# Designing a minibinder for a Nitrospirota phosphopantetheine-binding protein

The target is a phosphopantetheine-binding protein from Nitrospirota, or possibly one domain of it.

Target sequence: MTEEVDMTREEVKDNLVKIIGEVLPGEDVSDIADDNVPFVNRVEMDSMDFLDIVLSLTKEYKIDIPDSDFSHLRTMKDTLDYLMPKIS

Starting binder: SLENLEIVAREDKLKLNGKEATYKRVYAIDKKTGKPVALSVAILALPNGTNLLKFREGKKTEYKEVSKEFVDKFLKASPEEQIELAKKELGLQ

Predicted starting complex, target first:
Amino acid sequence: MTEEVDMTREEVKDNLVKIIGEVLPGEDVSDIADDNVPFVNRVEMDSMDFLDIVLSLTKEYKIDIPDSDFSHLRTMKDTLDYLMPKIS
Amino acid sequence: SLENLEIVAREDKLKLNGKEATYKRVYAIDKKTGKPVALSVAILALPNGTNLLKFREGKKTEYKEVSKEFVDKFLKASPEEQIELAKKELGLQ
Repeated sequence: MTEEVDMTREEVKDNLVKIIGEVLPGEDVSDIADDNVPFVNRVEMDSMDFLDIVLSLTKEYKIDIPDSDFSHLRTMKDTLDYLMPKIS
Repeated sequence: SLENLEIVAREDKLKLNGKEATYKRVYAIDKKTGKPVALSVAILALPNGTNLLKFREGKKTEYKEVSKEFVDKFLKASPEEQIELAKKELGLQ
């Protein structure tokens, strides 16, 4: 019996905002919209923070995110477009 | 002083350009709220032998390339000791 694990795009976005806030405590992450603005234009994030976020996503959703896919994770829109097919 | 904080450690392996790297994060959780606070240490051990230390406390972030000897010592320590080792390596109190 396969359990239903369908998350809406908004739920996945809210979870990503939560993860970013956990990786960057003290940053205001409430304004990150589902658009093509790079994360680095919204929050002060370095490459180690980015890896931390990616690793947090792989752990939470139990998926593999190879580094060849990292270029798809630069904006909220691109990241959600990447994640939705893999976690549905 | 760490009296109202729980110190948590995670270690992850990942592949970068087909080669294995290690990411270790040590961070603090406020025991009363259960939420992360701005106190953390991260080490990224790259396959080319470069080791990067990042330390965050409040709004301050410090970075340093560190020796394999430091990384080996760091990885053997308890999470609380890991924070102190990072501060010492960076010349902080």

All structures and binding effects here are computed, not measured, and may be mistaken.

## Step 1: P36D

The binder's Pro36 sits in a loop, resting against target Glu22. Would P36D disrupt binding?

Yes, predicted binding is badly disrupted. Asp36 lies against target Pro25 instead. A negative charge is probably unwelcome so near Glu22, and the loop may miss proline's rigidity. The starting design remains the incumbent, the best so far.

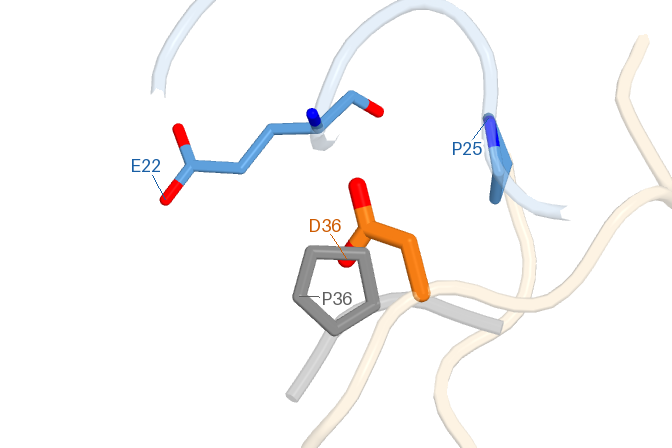
P36D near target Glu22 and Pro25, with the old side chain gray, the new one orange and target residues blue. Here and below, any dashes link polar atoms that lie close in one sampled model; a bond that most other predictions lack is treated as absent in the text.

## Step 2: A38T and A42L

The binder's loop residue Ala38 grazes target Pro25, and Ala42, on strand 3, grazes target Met48. Which way does binding move with A38T and A42L?

Downward, the prediction says, and neither is kept. Both larger side chains pack against those neighbors, and binder Arg56 gains a hydrogen bond to Pro25's backbone. But binder Leu16 leaves target Asp67, and binder Tyr23 loses its hydrogen bond to target Asp52. Added bulk may unseat contacts elsewhere.

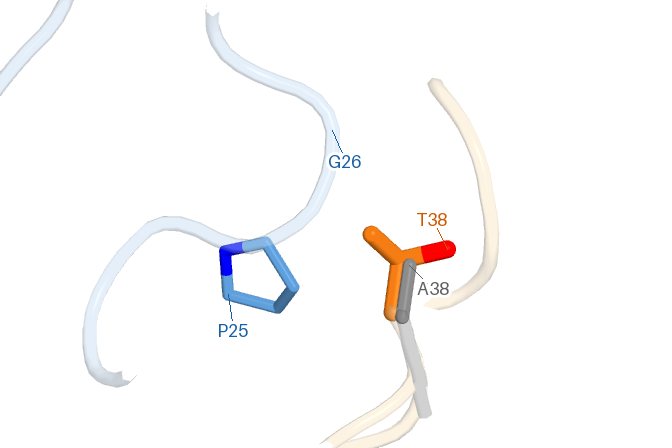
A38T with target Pro25 and Gly26.

## Step 3: D12N and N17M

On binder strand 1, Asp12 touches target Leu55 and forms a salt bridge with target Lys59. The binder's loop residue Asn17 makes a backbone hydrogen bond to target Asp67. Do D12N and N17M improve binding?

No, predicted binding worsens, so both are dropped. Met17 preserves the backbone bond and Asn12 still touches Leu55, but the salt bridge goes, as does binder Arg25's packing on target Asp52. The lost charge is a plausible cause, though the pair cannot be separated.

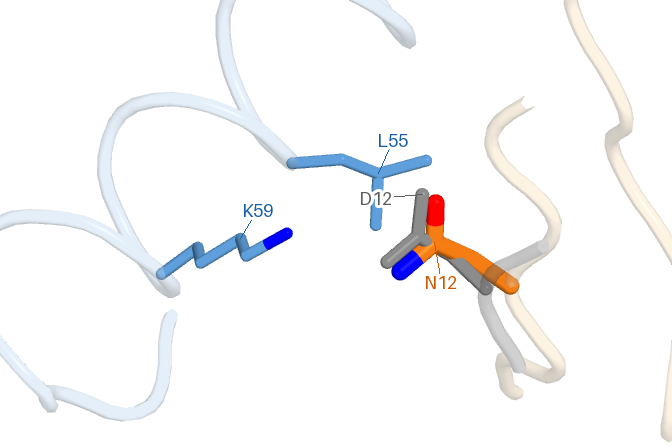
D12N with target Leu55 and Lys59.

## Step 4: L14F and K15N

Further along binder strand 1, Leu14 just reaches target Leu51 and Leu55, while Lys15 brushes target Asp67. With L14F and K15N, would the binder hold on more firmly?

No, it is expected to hold about as firmly, and the incumbent stays. Phe14 settles against both leucines, and Asn15 remains marginal. A ring suits that hydrophobic surface, so either its benefit is small or removing the lysine offsets it.

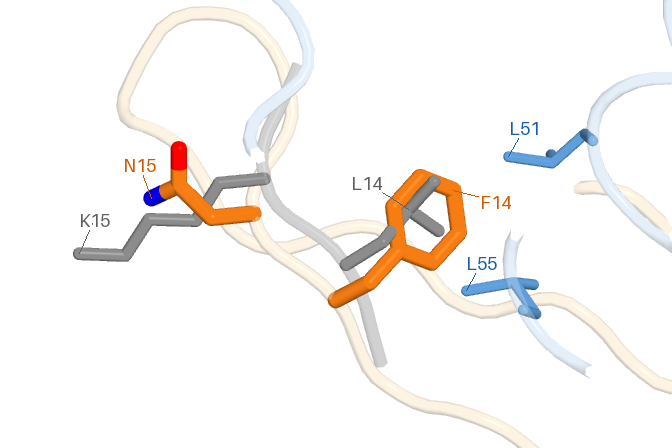
L14F and K15N with target Leu51 and Leu55.

## Step 5: L14T and R56E

Binder Leu14 still lies at the edge of those two leucines, and Arg56, on binder strand 4, forms a salt bridge with target Asp49. Would L14T and R56E disrupt binding?

Yes, severely in the prediction, and both are discarded. No reliable bound arrangement emerges, so there are no new contacts to inspect. Glutamate would probably repel Asp49, while threonine offers the leucines less hydrophobic surface; either could contribute.

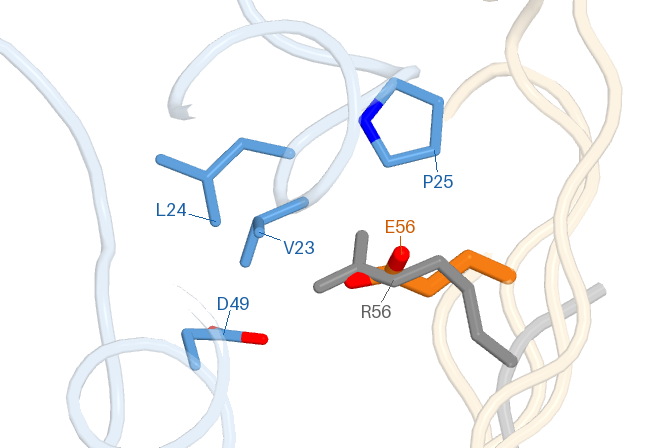
R56E with target Val23, Leu24, Pro25 and Asp49.

## Step 6: K15E and Y23R

Binder Lys15 is in slight contact with target Asp67. Tyr23, on binder strand 2, lies across target Met48, Asp52 and Leu55, hydrogen bonding to Asp52. In which direction do K15E and Y23R push binding?

In neither, by the computed result, so the incumbent stands. The binder does shift. Arg23 pairs with target Asp52 and hydrogen bonds to target Ser56, but approaches the like charge of target Lys59. Glu15 skims target Leu55 and Thr58. Binder Leu14, Leu16 and Leu44 find new packing, while the hold of binder Leu16 and Asn17 on Asp67 is lost. Gains and losses seem to cancel.

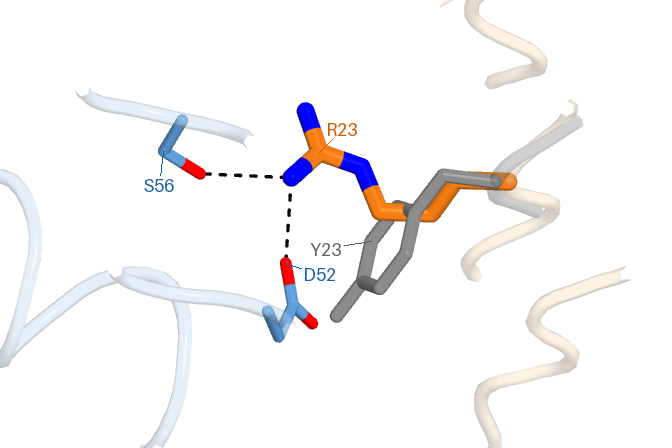
Y23R with target Asp52 and Ser56, the old binder superimposed on the new pose.

## Step 7: L44M

Leu44, on binder strand 3, nestles against target Met48 and Leu51. Does L44M improve binding?

No, modelled binding gets worse, and leucine stays. Met44 hardly reaches either residue, and binder Leu16 slips off target Asp67. Both side chains are hydrophobic, so shape is the likely difference: branched leucine appears to fill this spot better than slender, flexible methionine.

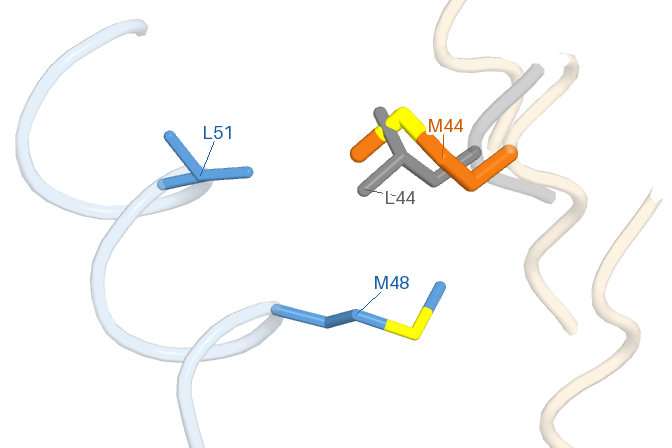
L44M with target Met48 and Leu51.

## Step 8: L2Y and L14F

Leu2, in a binder loop, has no lasting contact with the target, and binder Leu14 only skims target Leu51 and Leu55. Would L2Y and L14F give a firmer hold?

Yes, a firmer one is predicted, and this becomes the incumbent. Phe14 packs against both leucines, binder Tyr23 gains contact with Leu51, and Tyr2 stays off the interface. Fuller hydrophobic packing is an attractive explanation, but L14F brought no gain alongside K15N, so Tyr2 may matter indirectly.

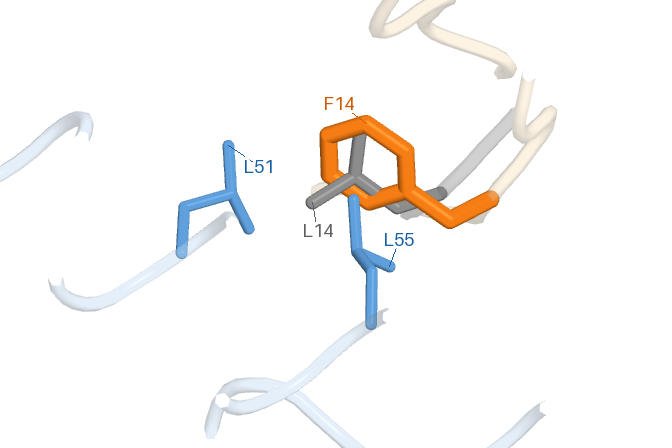
L14F with target Leu51 and Leu55.

## Step 9: N17K and Y27R

Binder Asn17 has its backbone bond to target Asp67, while Tyr27, on binder strand 2, makes no consistent contact. Would N17K and Y27R disrupt binding?

No, they enhance predicted binding, and both are carried forward. Lys17 retains the backbone bond. Arg27 touches target Val23 and forms a salt bridge with target Asp52, and binder Leu44 gains packing on target Met48. Added positive charge plausibly suits this acidic face, with Arg27 making the more visible contribution.

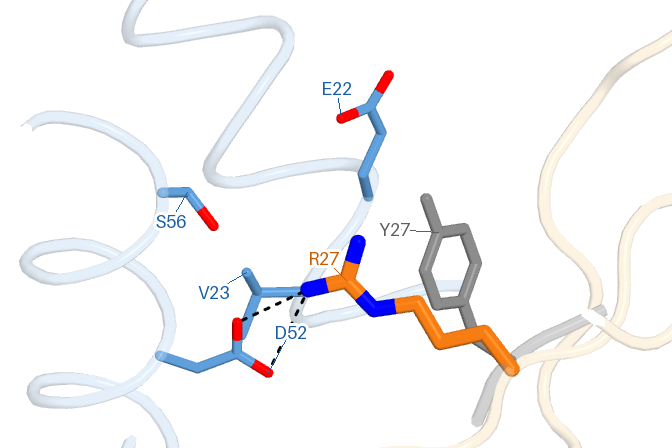
Y27R with target Glu22, Val23, Asp52 and Ser56.

## Step 10: D12E and K54R

Binder Asp12 touches target Leu55 and pairs with target Lys59. Lys54, on binder strand 4, bridges target Asp46 and Asp49 while leaning on target Met48. Do D12E and K54R move binding up or down?

Predicted binding stays level, and neither is adopted. Both substitutions conserve charge and contacts. Binder Arg56 gains a salt bridge to Asp46, perhaps balancing what is lost: binder Arg27's contacts with target Val23 and Asp52, and binder Leu44's with Met48.

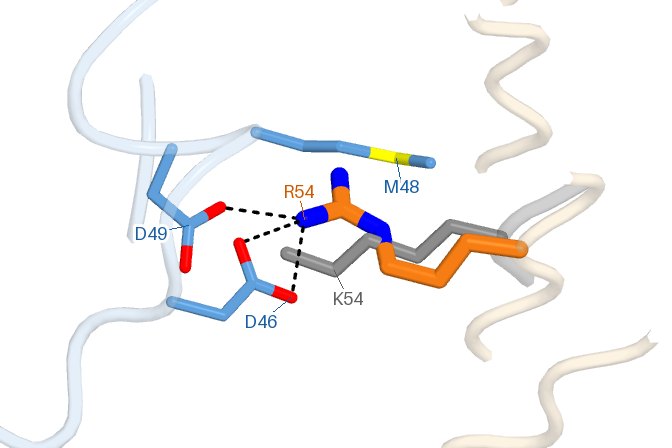
K54R with target Asp46, Met48 and Asp49.

## Step 11: R25M and L52M

In the incumbent, Arg25 on binder strand 2 only brushes target Asp52 and Ser56, and Leu52 on binder strand 4 brushes target Met48. Do R25M and L52M improve binding?

No, they are computed to be roughly neutral and are set aside. Met25 grazes Asp52, and Met52 grazes Met48. Exchanging one faint contact for another apparently matters little.

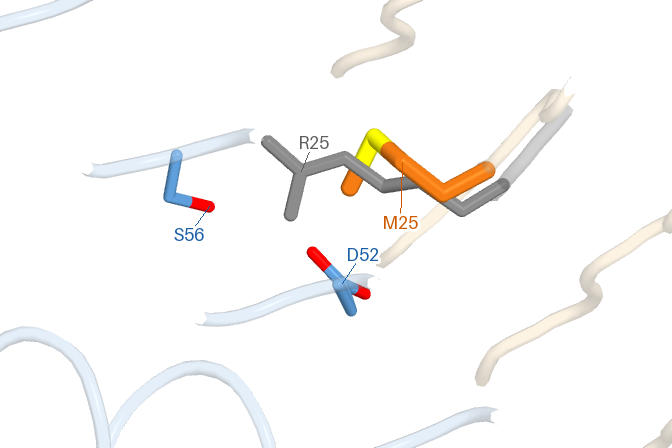
R25M with target Asp52 and Ser56.

## Step 12: A38L and K54V

Binder Ala38 now rests on target Pro25, and binder Lys54 engages target Asp46, Met48 and Asp49. Carrying A38L and K54V, would the binder grip more firmly?

No, far less firmly in the prediction, so both are rejected. The complex cannot be modelled with confidence. Valine cannot replace lysine's salt bridges, and leucine may crowd Pro25, as threonine may have done earlier. Neither substitution is tested alone.

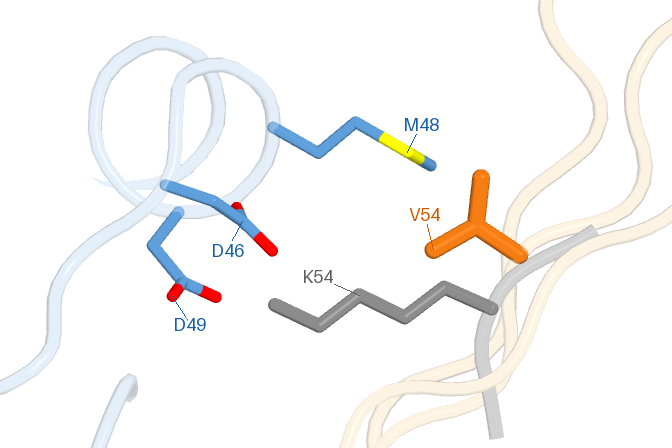
K54V with target Asp46, Met48 and Asp49, the variant superimposed on the earlier design's pose.

## Step 13: F14V and K17R

Binder Phe14 covers target Leu51 and Leu55, and binder Lys17 bonds through its backbone to target Asp67. Would F14V and K17R disrupt binding?

No, predicted binding looks undisturbed, and the incumbent remains. Val14 still reaches both leucines, and Arg17 keeps the backbone bond. Binder Lys54 gains packing on target Asp46, while binder Leu16 and Leu44 lose theirs on target Asp67 and Met48, respectively. Position 14 apparently does not require a ring.

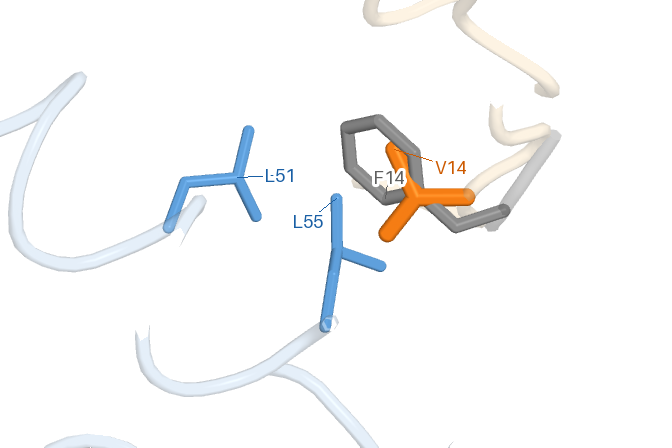
F14V with target Leu51 and Leu55.

## Step 14: K17R

Binder Lys17 again starts with its backbone bond to target Asp67. Which way does K17R alone shift binding?

No shift is predicted, and lysine stays. Arg17 makes the same bond, as we might expect when a contact uses the main chain. This also suggests that F14V was close to neutral in the previous step.

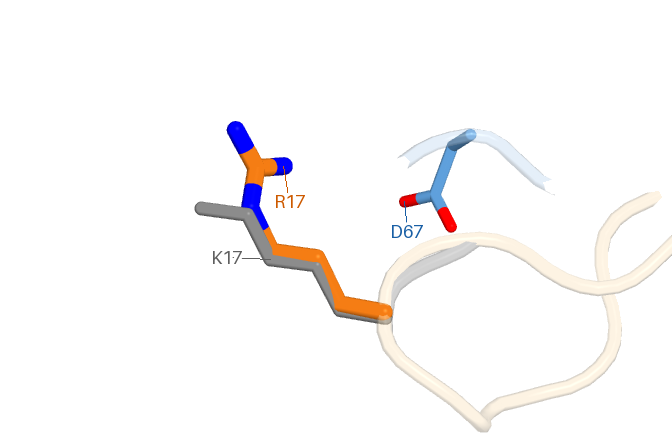
K17R with target Asp67.

## Step 15: L5Y

Leu5, on binder strand 1, has no stable contact with the target. Does L5Y improve binding?

Yes, predicted binding improves, giving a new incumbent. Tyr5 makes no stable contact either. Elsewhere, binder Asp12 gains packing on target Lys59, while binder Arg27 lets go of target Val23 and Asp52. These contacts do not clearly explain the gain, which may arise within the binder's own fold.

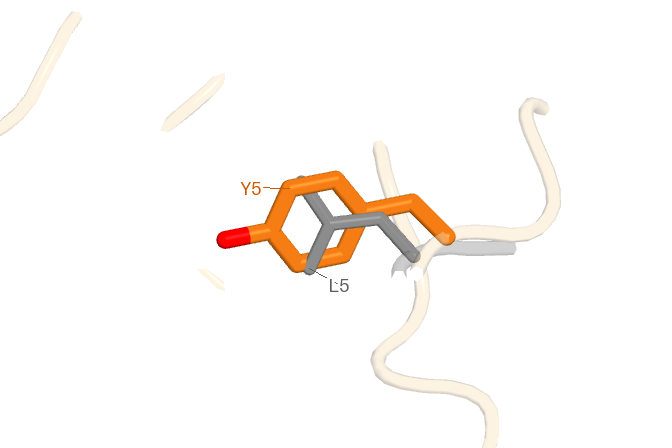
L5Y, with no target residue near enough to draw.

## Step 16: R27K

Binder Arg27 now forms its salt bridge with target Glu22. Would R27K make the hold firmer?

No, a looser hold is predicted, and arginine stays. Lys27 scarcely reaches Glu22. Binder Tyr23 trades its hydrogen bond to target Asp52 for one to the backbone of target Met48, and packs against that residue. Charge alone seems insufficient here; arginine's longer reach and broad, forked tip probably matter.

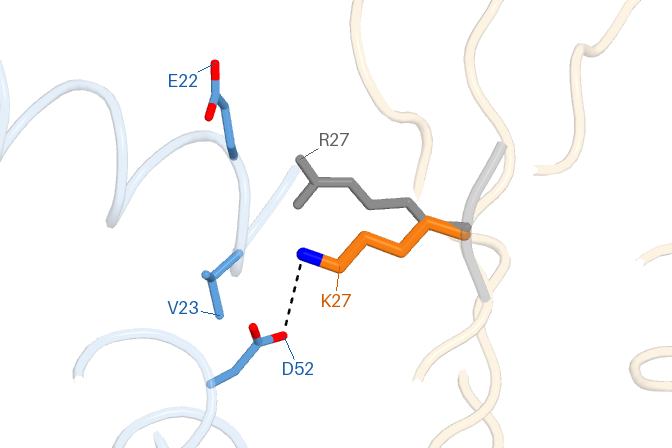
R27K with target Glu22, Val23 and Asp52.

## Step 17: K17N and Y23F

Binder Lys17 has its backbone bond to target Asp67. Binder Tyr23 lies over target Leu51, Asp52 and Leu55, hydrogen bonding to Asp52. Would K17N and Y23F disrupt binding?

No, modelled binding is about the same, and neither is retained. Asn17 preserves the backbone bond. Phe23 gives up the hydrogen bond but keeps the packing and adds target Met48, while binder Pro36 gains contact with target Pro25. Extra packing may compensate for the missing hydroxyl. The tolerated return of Asn17 also points toward Arg27 as the source of step 9's gain.

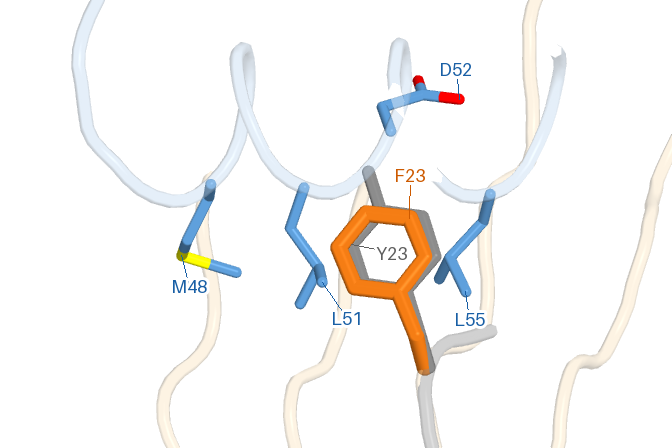
Y23F with target Met48, Leu51, Asp52 and Leu55.

## Step 18: D12E

Binder Asp12 packs against target Leu55 and Lys59, forming a salt bridge with the lysine. In which direction does D12E alone take binding?

Downward: predicted binding deteriorates, so aspartate stays. Glu12 keeps the salt bridge and the Leu55 contact but no longer packs on Lys59, while binder Arg27 gains a hydrogen bond to target Glu22's backbone. The shorter acid seems to fit this incumbent better. D12E looked neutral in step 10, perhaps because Asp12 then had no such packing to lose, or because K54R compensated.

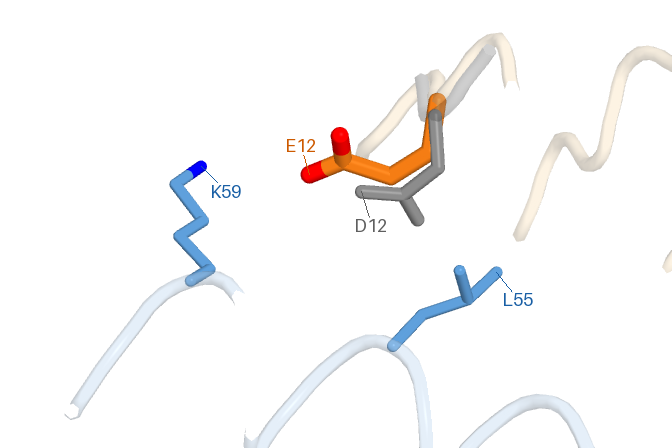
D12E with target Leu55 and Lys59.

## What this target wants from a binder

The best design overall comes from step 15 and carries L2Y, L5Y, L14F, N17K and Y27R. Its interface is modelled with confidence, and it is predicted to bind far better than the starting design.

Final binder: SYENYEIVAREDKFKLKGKEATYKRVRAIDKKTGKPVALSVAILALPNGTNLLKFREGKKTEYKEVSKEFVDKFLKASPEEQIELAKKELGLQ

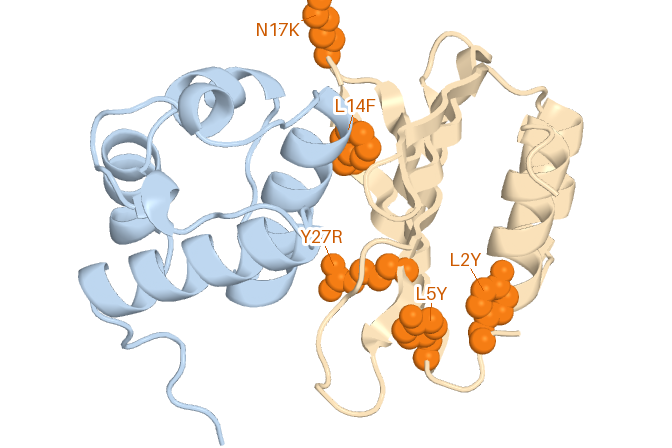
The final complex, with the target pale blue, the binder pale orange and side chains that differ from the start as orange spheres.

The predictions favor hydrophobic cover over target Met48, Leu51 and Leu55. On the binder, that means leucine rather than methionine at 44, phenylalanine or valine at 14, and tyrosine or phenylalanine at 23, although arginine there is tolerated in a shifted pose.

Around this patch, they favor complementary charges. Binder Lys54 meets target Asp46 and Asp49, with arginine an apparently acceptable alternative. Binder Arg56 meets target Asp49, binder Arg27 meets target Glu22, and binder Asp12 meets target Lys59. Binder Arg10 and Arg25 both pair with target Asp52, though the first is untested and the second seems replaceable. Binder Tyr63, also untested, hydrogen bonds to target Asp46.

At the edges, they favor keeping binder Pro36 against target Glu22, and binder Leu16 and the backbone of residue 17 against target Asp67. Tyrosine at binder position 5, and possibly at 2, appears to help without steady contact.

The predictions argue against aspartate at binder position 36, lysine at 27 and, in the final design, glutamate at 12. From paired substitutions, and so with less certainty, they also discourage removing the charges at 12, 54 and 56 or enlarging the alanines at 38 and 42.